The target is a bacterial DUF493 domain-containing protein.

Target sequence: MIDYICLIFTKLISLTNKSTKSEEFYSRFEKQLKESQDWPGSYLFKFIVKDVEGEVSKLKKILKNYDGDISQKSSSNNKFISLSFKYFASNPSKIIKIYKEVSSIDSIISL

Starting minibinder sequence: SKAYERRRKQVEIYINNLNYQIGEIAETGDKVKLEAAKEALKVIKAEMKGLPALKAKYDAAKAAA

A model of the two together, with the target as the first chain:
Amino acid sequence: MIDYICLIFTKLISLTNKSTKSEEFYSRFEKQLKESQDWPGSYLFKFIVKDVEGEVSKLKKILKNYDGDISQKSSSNNKFISLSFKYFASNPSKIIKIYKEVSSIDSIISL
Amino acid sequence: SKAYERRRKQVEIYINNLNYQIGEIAETGDKVKLEAAKEALKVIKAEMKGLPALKAKYDAAKAAA
Repeated sequence: MIDYICLIFTKLISLTNKSTKSEEFYSRFEKQLKESQDWPGSYLFKFIVKDVEGEVSKLKKILKNYDGDISQKSSSNNKFISLSFKYFASNPSKIIKIYKEVSSIDSIISL
Repeated sequence: SKAYERRRKQVEIYINNLNYQIGEIAETGDKVKLEAAKEALKVIKAEMKGLPALKAKYDAAKAAA
């Protein structure tokens, strides 16, 4: 089941080609955010990080600079943490800034 | 109903964001991020699980109006 879903996403990546620059991605993402909800408004981040002290603490240190609510759950194999962060933002650019800051964390996947 | 539209748009965001990061993983060969991406797929699947029920409620409410 997981392998089948991975195969579907791999085909999608092949069709879109990996040449898209990060600036182009964030520009399209900002437009998508603006269309997805009203602003100001709450946004729910979901992150996956490896369950090791250095990675989780680094993520939490970045998020502590923002006034929001953290919740977390371990994966079934305890190798990863699923971390949710609810944040009230004035505009989509505030959301993009947070995604860019957390992208420096080695093991992170940001949804 | 706004619940269906909000959930659908959030799932689209999750898929688009994961696709971008999978592209980076394919270029770098980062095995740790690949495993994290597999966990992220589980999260997306869980979010998608409720969509058919929300759509049915949305379609029923729309037909009643």

Every structure and outcome here is a computed prediction, not a measurement.

## Mutant 1

What happens on changing the binder's isoleucine 13 to tyrosine, glutamine 21 to phenylalanine, alanine 40 to valine and lysine 45 to tyrosine?

Predicted affinity is far lower than at the start, and no reliable complex emerges. Ile13 originally lies against target Phe29 and Gln32, and Ala40 against Leu111, so larger residues may crowd these spots. Phenylalanine also lacks the amide with which Gln21 can hydrogen-bond to the target's Ser110 backbone.

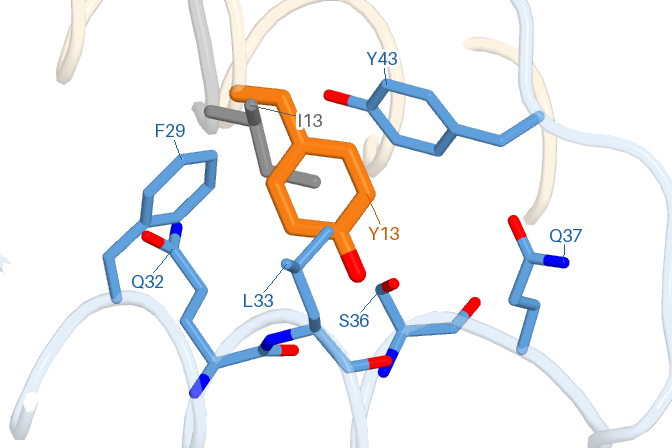
Isoleucine 13 to tyrosine, overlaid on the earlier pose near target Phe29 and Gln32, with the old side chain gray, the new orange and target residues blue. Only one of the repeated predictions is pictured each time, with dashes for its possible hydrogen bonds; only those that persist from model to model count as bonds in the text.

## Mutant 2

How does the starting design respond to glutamine 10 to leucine, valine 32 to aspartate and alanine 40 to glycine?

Predicted affinity increases, making this the best design so far. Leu10 settles against target Tyr43, which glutamine only grazes. Position 32 trades contact with target Ser107 for a salt bridge to Lys50. Gly40 has little contact itself, but may let the helices sit closer, as binder Leu18 now reaches target Leu111 and binder Glu39 reaches Ile48. Any of the three could be responsible.

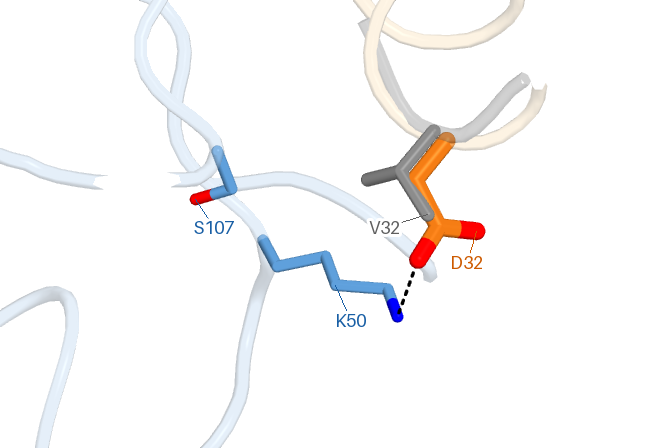
Valine 32 to aspartate, with target Lys50 and Ser107.

## Mutant 3

What comes of asparagine 19 to alanine and lysine 33 to leucine?

Predicted affinity is essentially unchanged, and neither mutation is kept. Position 19 has no lasting target contact either way. Leu33 replaces a hydrogen bond to the target's Ile108 backbone with packing against Ser107 and Ile109, perhaps an even trade.

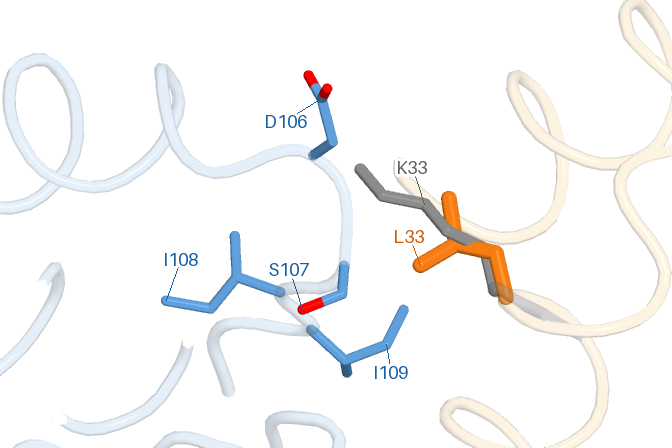
Lysine 33 to leucine, beside target Ser107, Ile108 and Ile109.

## Mutant 4

How do arginine 6 to phenylalanine, isoleucine 13 to valine, glutamine 21 to lysine and lysine 33 to arginine fare?

The mutant is a much poorer predicted binder than the best design so far. Phe6 touches target Gln37 but loses arginine's hydrogen bond to the Ser42 backbone. The shorter Val13 misses target Tyr43, and Lys21 keeps Ile109 but lets go of Ser110. Arg33 shifts a backbone hydrogen bond from target Ile108 to Asp106. The losses probably add up.

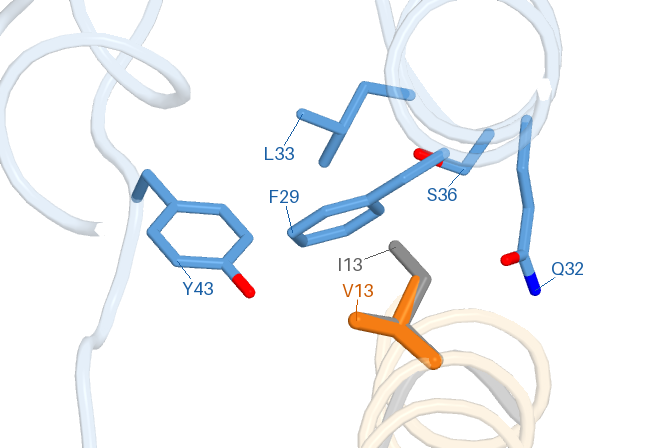
Isoleucine 13 to valine, among target Phe29, Gln32 and Tyr43.

## Mutant 5

What is the effect of alanine 3 to glutamate and isoleucine 22 to leucine?

The pair is expected to help, and the best design so far now includes both. Neither first-helix position holds a target contact before or after, so contacts do not explain the gain. Both new residues generally suit helices, which might steady the binder.

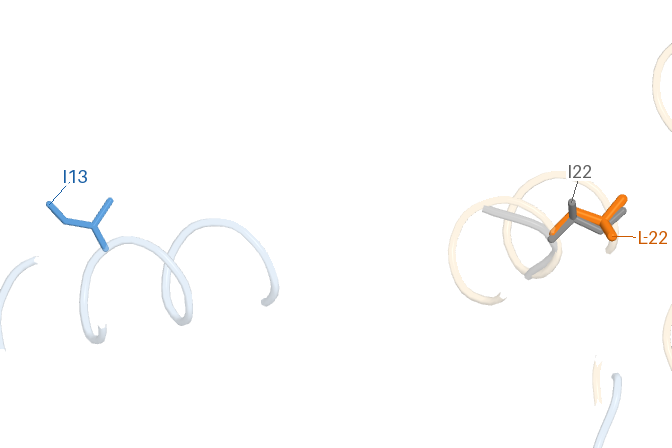
Isoleucine 22 to leucine, shown with the target's Ile13.

## Mutant 6

Where do tyrosine 14 to lysine, alanine 37 to serine and glutamate 47 to glutamine lead?

Predicted affinity decreases. Lys14 still touches target Leu111 but loses tyrosine's contact with Lys46 and its hydrogen bond to the Leu44 backbone. Neutral Gln47 gives up the salt bridge to target Lys46, while Ser37 stays against Ile109. Adding positive charge and removing negative charge beside a target lysine is a plausible cause.

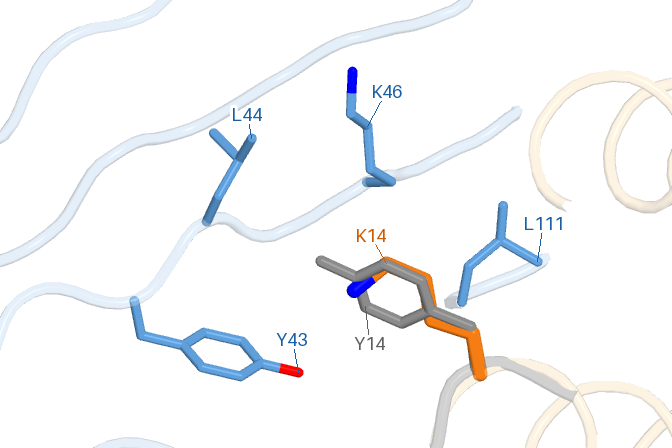
Tyrosine 14 to lysine near target Leu44, Lys46 and Leu111, with the old binder overlaid on the new pose.

## Mutant 7

What about tyrosine 20 to methionine, isoleucine 25 to valine and glutamate 39 to tyrosine?

This is expected to be a weaker binder. Met20 still meets target Phe25, though without an aromatic ring, and Val25 loses a faint contact with Ile109. Tyr39 keeps glutamate's target partners, Ile48, Ser75 and Phe80, and adds Ser82. The contacts offer no clear cause.

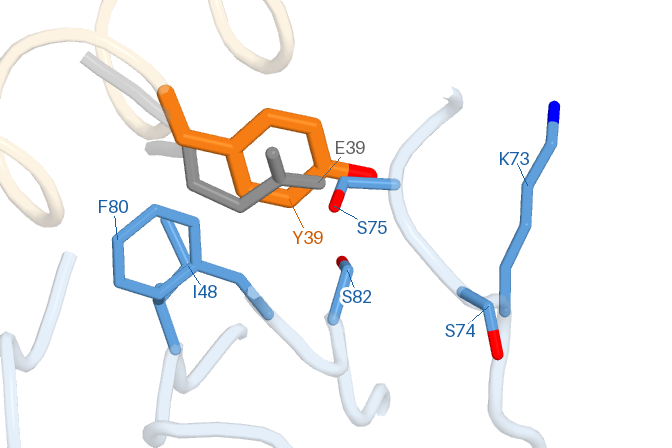
Glutamate 39 to tyrosine near target Ile48, Phe80 and Ser82, with the old binder overlaid on the new pose.

## Mutant 8

What follows from leucine 10 to arginine, glutamine 21 to asparagine, lysine 33 to arginine and glutamate 35 to lysine?

The set is expected to hurt. Arg10 leaves target Tyr43 for Leu44. Asn21 preserves the hydrogen bond to the target's Ser110 backbone but packs less against that residue. Lys35 stays on target Phe80, and Arg33 adds Ile109 and a bond to the Ile108 backbone. Lost hydrophobic packing or added positive charge may outweigh those additions.

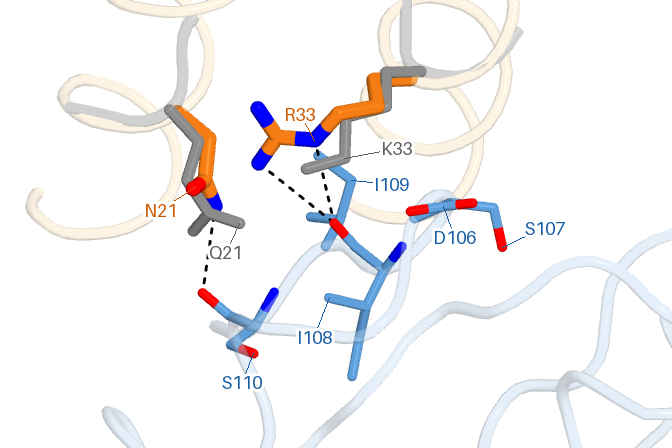
Lysine 33 to arginine and glutamine 21 to asparagine, along target Asp106 to Ser110.

## Mutant 9

How does the binder take lysine 9 to leucine, leucine 18 to arginine, aspartate 32 to valine and glutamate 39 to lysine?

Predicted affinity decreases sharply, and the complex cannot be placed with confidence. Val32 cannot form the salt bridge to target Lys50, nor can Leu9 reproduce lysine's hydrogen bond to the target's Glu35 backbone. Positions 18 and 39, previously against target Leu111 and Ile48, become positively charged, which may also contribute.

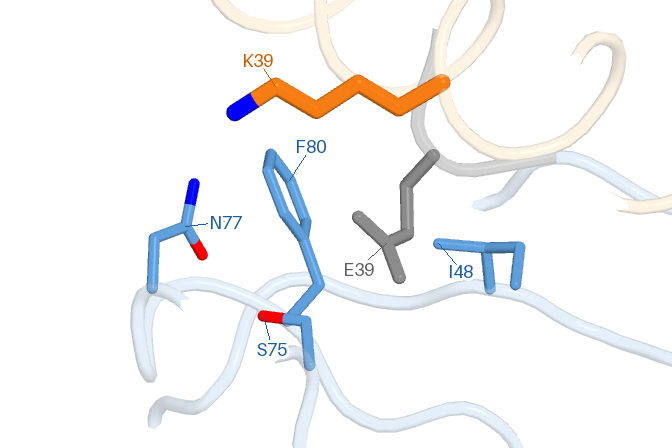
Glutamate 39 to lysine, overlaid on the earlier pose near target Ile48, Ser75 and Phe80.

## Mutant 10

What do tyrosine 4 to glutamate, glutamate 12 to asparagine and glycine 23 to arginine do?

They give a poorer predicted binder. Position 12 only brushes target Gln32 in both designs, and the other two have no persistent target contact, so the interface leaves the decline unexplained.

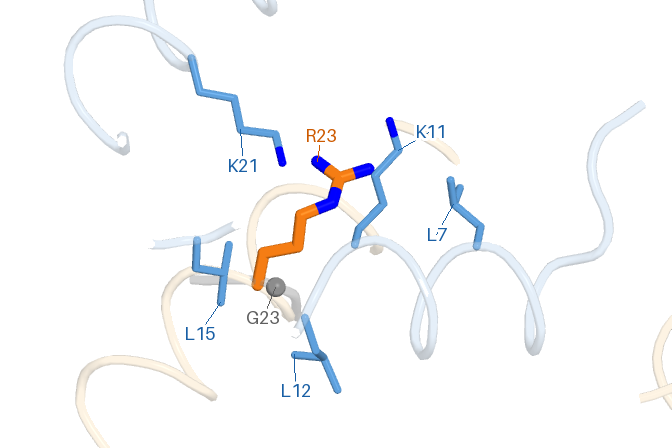
Glycine 23 to arginine with target Leu12, Leu15 and Lys21, the old binder overlaid on the new pose.

## Mutant 11

What results from arginine 6 to glycine, glutamate 12 to arginine, asparagine 17 to aspartate and tyrosine 20 to serine?

Predicted affinity is much lower, with no dependable binding arrangement. Asn17 normally nestles among target Phe25, Phe29 and Leu111, where a charge could be costly. Ser20 removes the ring that meets target Phe25, and Gly6 the side chain that meets Gln37. Position 12 is peripheral to begin with.

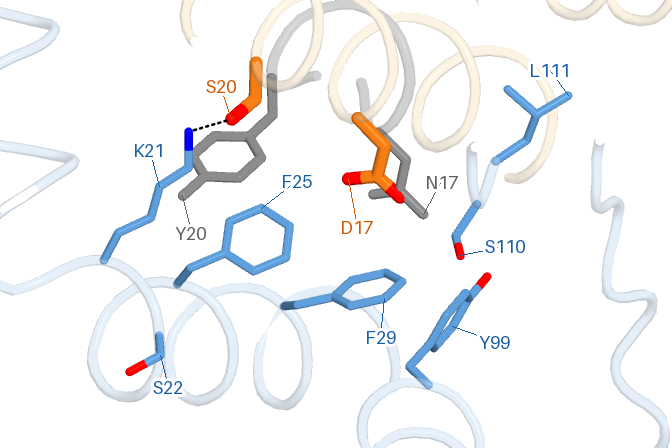
Asparagine 17 to aspartate and tyrosine 20 to serine, near target Phe25, Phe29 and Leu111.

## Mutant 12

How do tyrosine 14 to tryptophan, tyrosine 20 to proline and tyrosine 58 to phenylalanine turn out?

The mutant is expected to be a far weaker binder. Trp14 lies against target Leu44, Lys46 and Leu111 but loses the hydrogen bond to Leu44, and binder Glu47 loses its salt bridge. Pro20 hardly reaches target Phe25 and may distort the first helix. A new contact from Phe58, in the third helix, to target Tyr4 does not compensate.

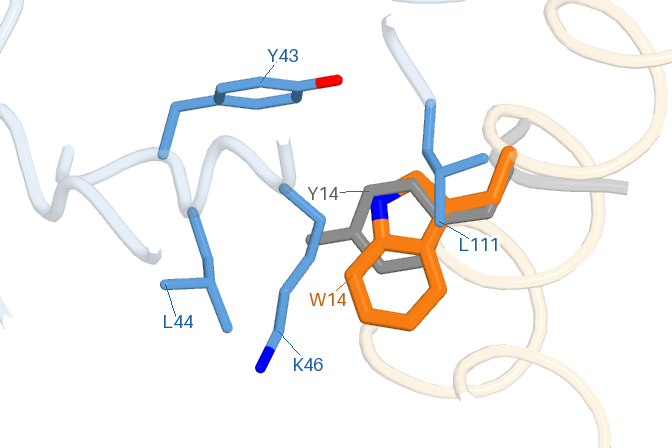
Tyrosine 14 to tryptophan near target Leu44, Lys46 and Leu111, with the old binder overlaid on the new pose.

## Mutant 13

What if the mutations are glutamine 21 to tyrosine and glutamate 35 to tyrosine?

Predicted affinity is lower. Both tyrosines keep the old target partners: Ile109 and Ser110 for position 21, hydrogen bond included, and Phe80 for position 35. However, binder Ala36 and Ala37 lose target Ile109, suggesting that the added bulk nudges the second helix away.

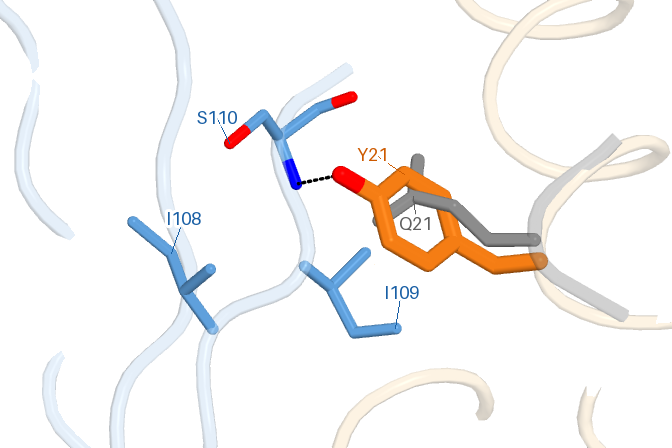
Glutamine 21 to tyrosine, beside target Ile109 and Ser110.

## Mutant 14

What comes of asparagine 16 to aspartate, asparagine 19 to threonine, alanine 53 to aspartate and alanine 65 to valine?

The result is a better predicted binder, and all four pass into the best design so far. Asp16 retains the hydrogen bond to target Gln32, while the other three stay off the interface. Binder Glu27 gains a salt bridge with target Lys21. Extra negative charge might suit nearby basic residues such as target Arg28, though no single mutation can be credited.

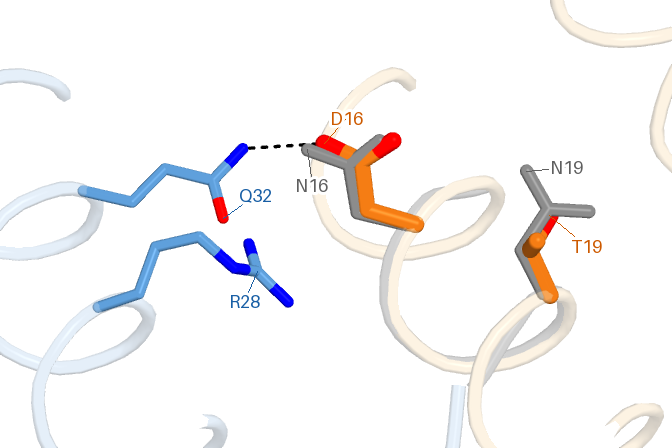
Asparagine 16 to aspartate and asparagine 19 to threonine, with target Arg28 and Gln32.

## Mutant 15

What happens with leucine 18 to serine, alanine 36 to glycine, glycine 40 to aspartate and valine 43 to isoleucine?

These are expected to hurt greatly, and no convincing complex forms. Leu18 and Val43 ordinarily flank target Leu111, while Ala36 meets Phe80 and Ile109. Shrinking positions 18 and 36 probably strips away hydrophobic packing, and Asp40 would put a charge beside target Ile48 and Leu111.

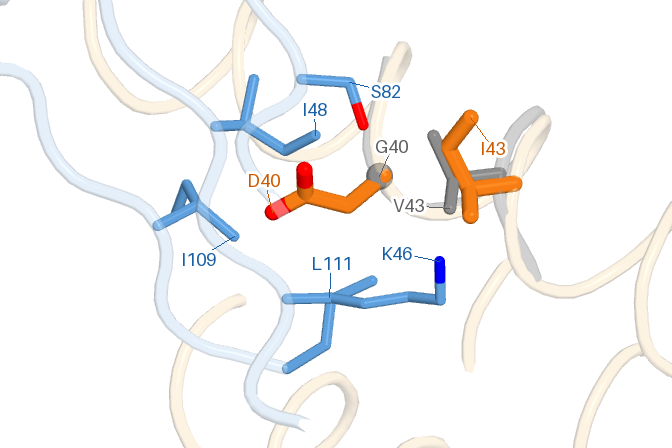
Valine 43 to isoleucine and glycine 40 to aspartate, overlaid on the earlier pose near target Ile48 and Leu111.

## Mutant 16

How does the design fare with glutamate 12 to aspartate and asparagine 17 to aspartate?

Predicted affinity decreases. Asp12 loses a marginal contact with target Gln32. Asp17 keeps target Phe29 and Leu111 but loses Phe25, and binder Gln21 packs less against Ser110. As in mutant 11, this largely nonpolar patch seems ill suited to a charge.

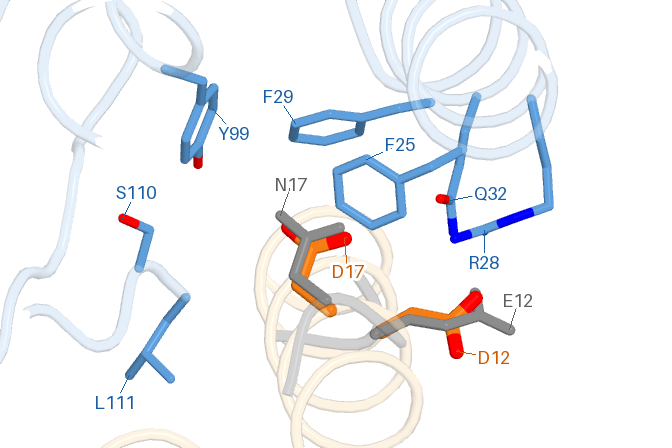
Asparagine 17 to aspartate and glutamate 12 to aspartate, near target Phe25, Phe29, Gln32 and Leu111.

## Mutant 17

What is the effect of lysine 2 to methionine and aspartate 16 to tyrosine?

A weaker binder is expected. Met2 forfeits the salt bridge to target Asp38. Tyr16 swaps the hydrogen bond to target Gln32 for one to the Phe25 backbone, and rests against Phe25, Arg28 and Phe29. The broader contact apparently does not repay the lost polar pairings.

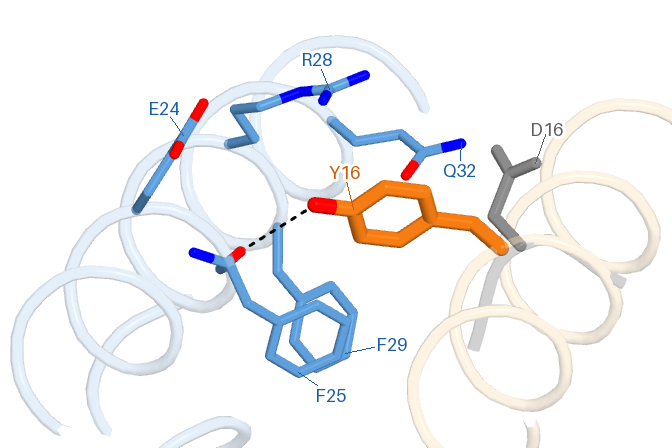
Aspartate 16 to tyrosine, among target Phe25, Arg28, Phe29 and Gln32.

## Mutant 18

Where do leucine 10 to alanine, tyrosine 20 to asparagine, glycine 40 to isoleucine and glutamate 47 to aspartate lead?

Predicted affinity is far lower. Ala10 falls short of target Tyr43, Asn20 offers Phe25 no ring, and Asp47 keeps the Lys46 salt bridge with less packing. Ile40 makes firmer contact than glycine with target Ile48 and Leu111, yet binder Leu18 and Gln21 lose packing nearby, as though it wedges the partners apart.

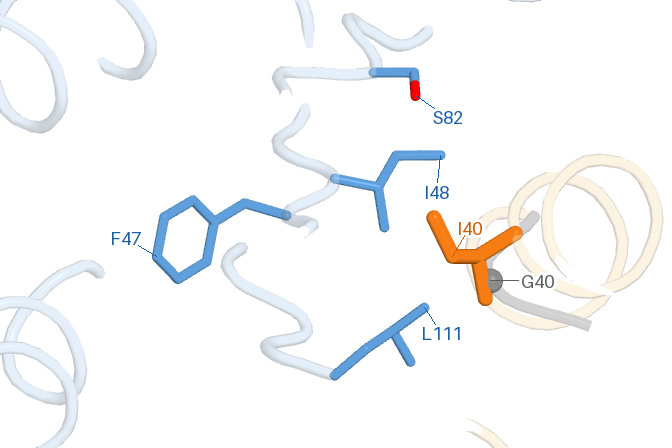
Glycine 40 to isoleucine, beside target Ile48 and Leu111.

## What does this target want from a binder?

The best design overall is mutant 14, which also carries the mutations of mutants 2 and 5. Its predicted affinity is far higher than the starting design's, and its modelled interface is confident.

Final sequence: SKEYERRRKLVEIYIDNLTYQLGEIAETGDKDKLEAAKEGLKVIKAEMKGLPDLKAKYDAAKAAV

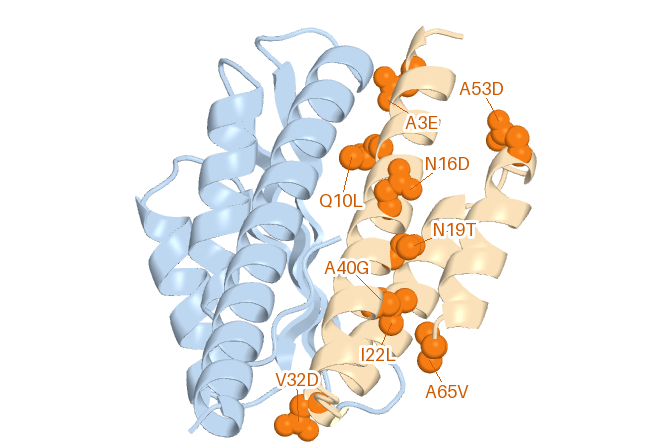
The final complex, with the target pale blue, the binder pale orange and side chains that differ from the start as orange spheres.

The predictions favor two helices fitting closely around the target's Ile109 and Leu111, although mutations always come in groups and individual preferences are inferred. Hydrophobic binder residues Leu18, Val43 and Ile44 surround target Leu111, with small side chains at binder positions 36 and 37 and glycine at 40. Along the first helix, Leu10, Ile13, neutral Asn17 and aromatic Tyr20 cover the target's Tyr43, Phe29 and Phe25. Binder Tyr14 and Gln21 combine packing with hydrogen bonds to the target backbone.

Around this core, the predictions favor acidic binder residues at 27, 32 and 47, facing target Lys21, Lys50 and Lys46. They also favor binder Lys2 opposite target Asp38, Asp16 by Gln32, and Glu39 against Ile48 and Phe80. They disfavor bulk at binder position 40, charge at 17 or 18, and replacing Tyr14, Tyr20 or Gln21, even when the substitute still touches the target.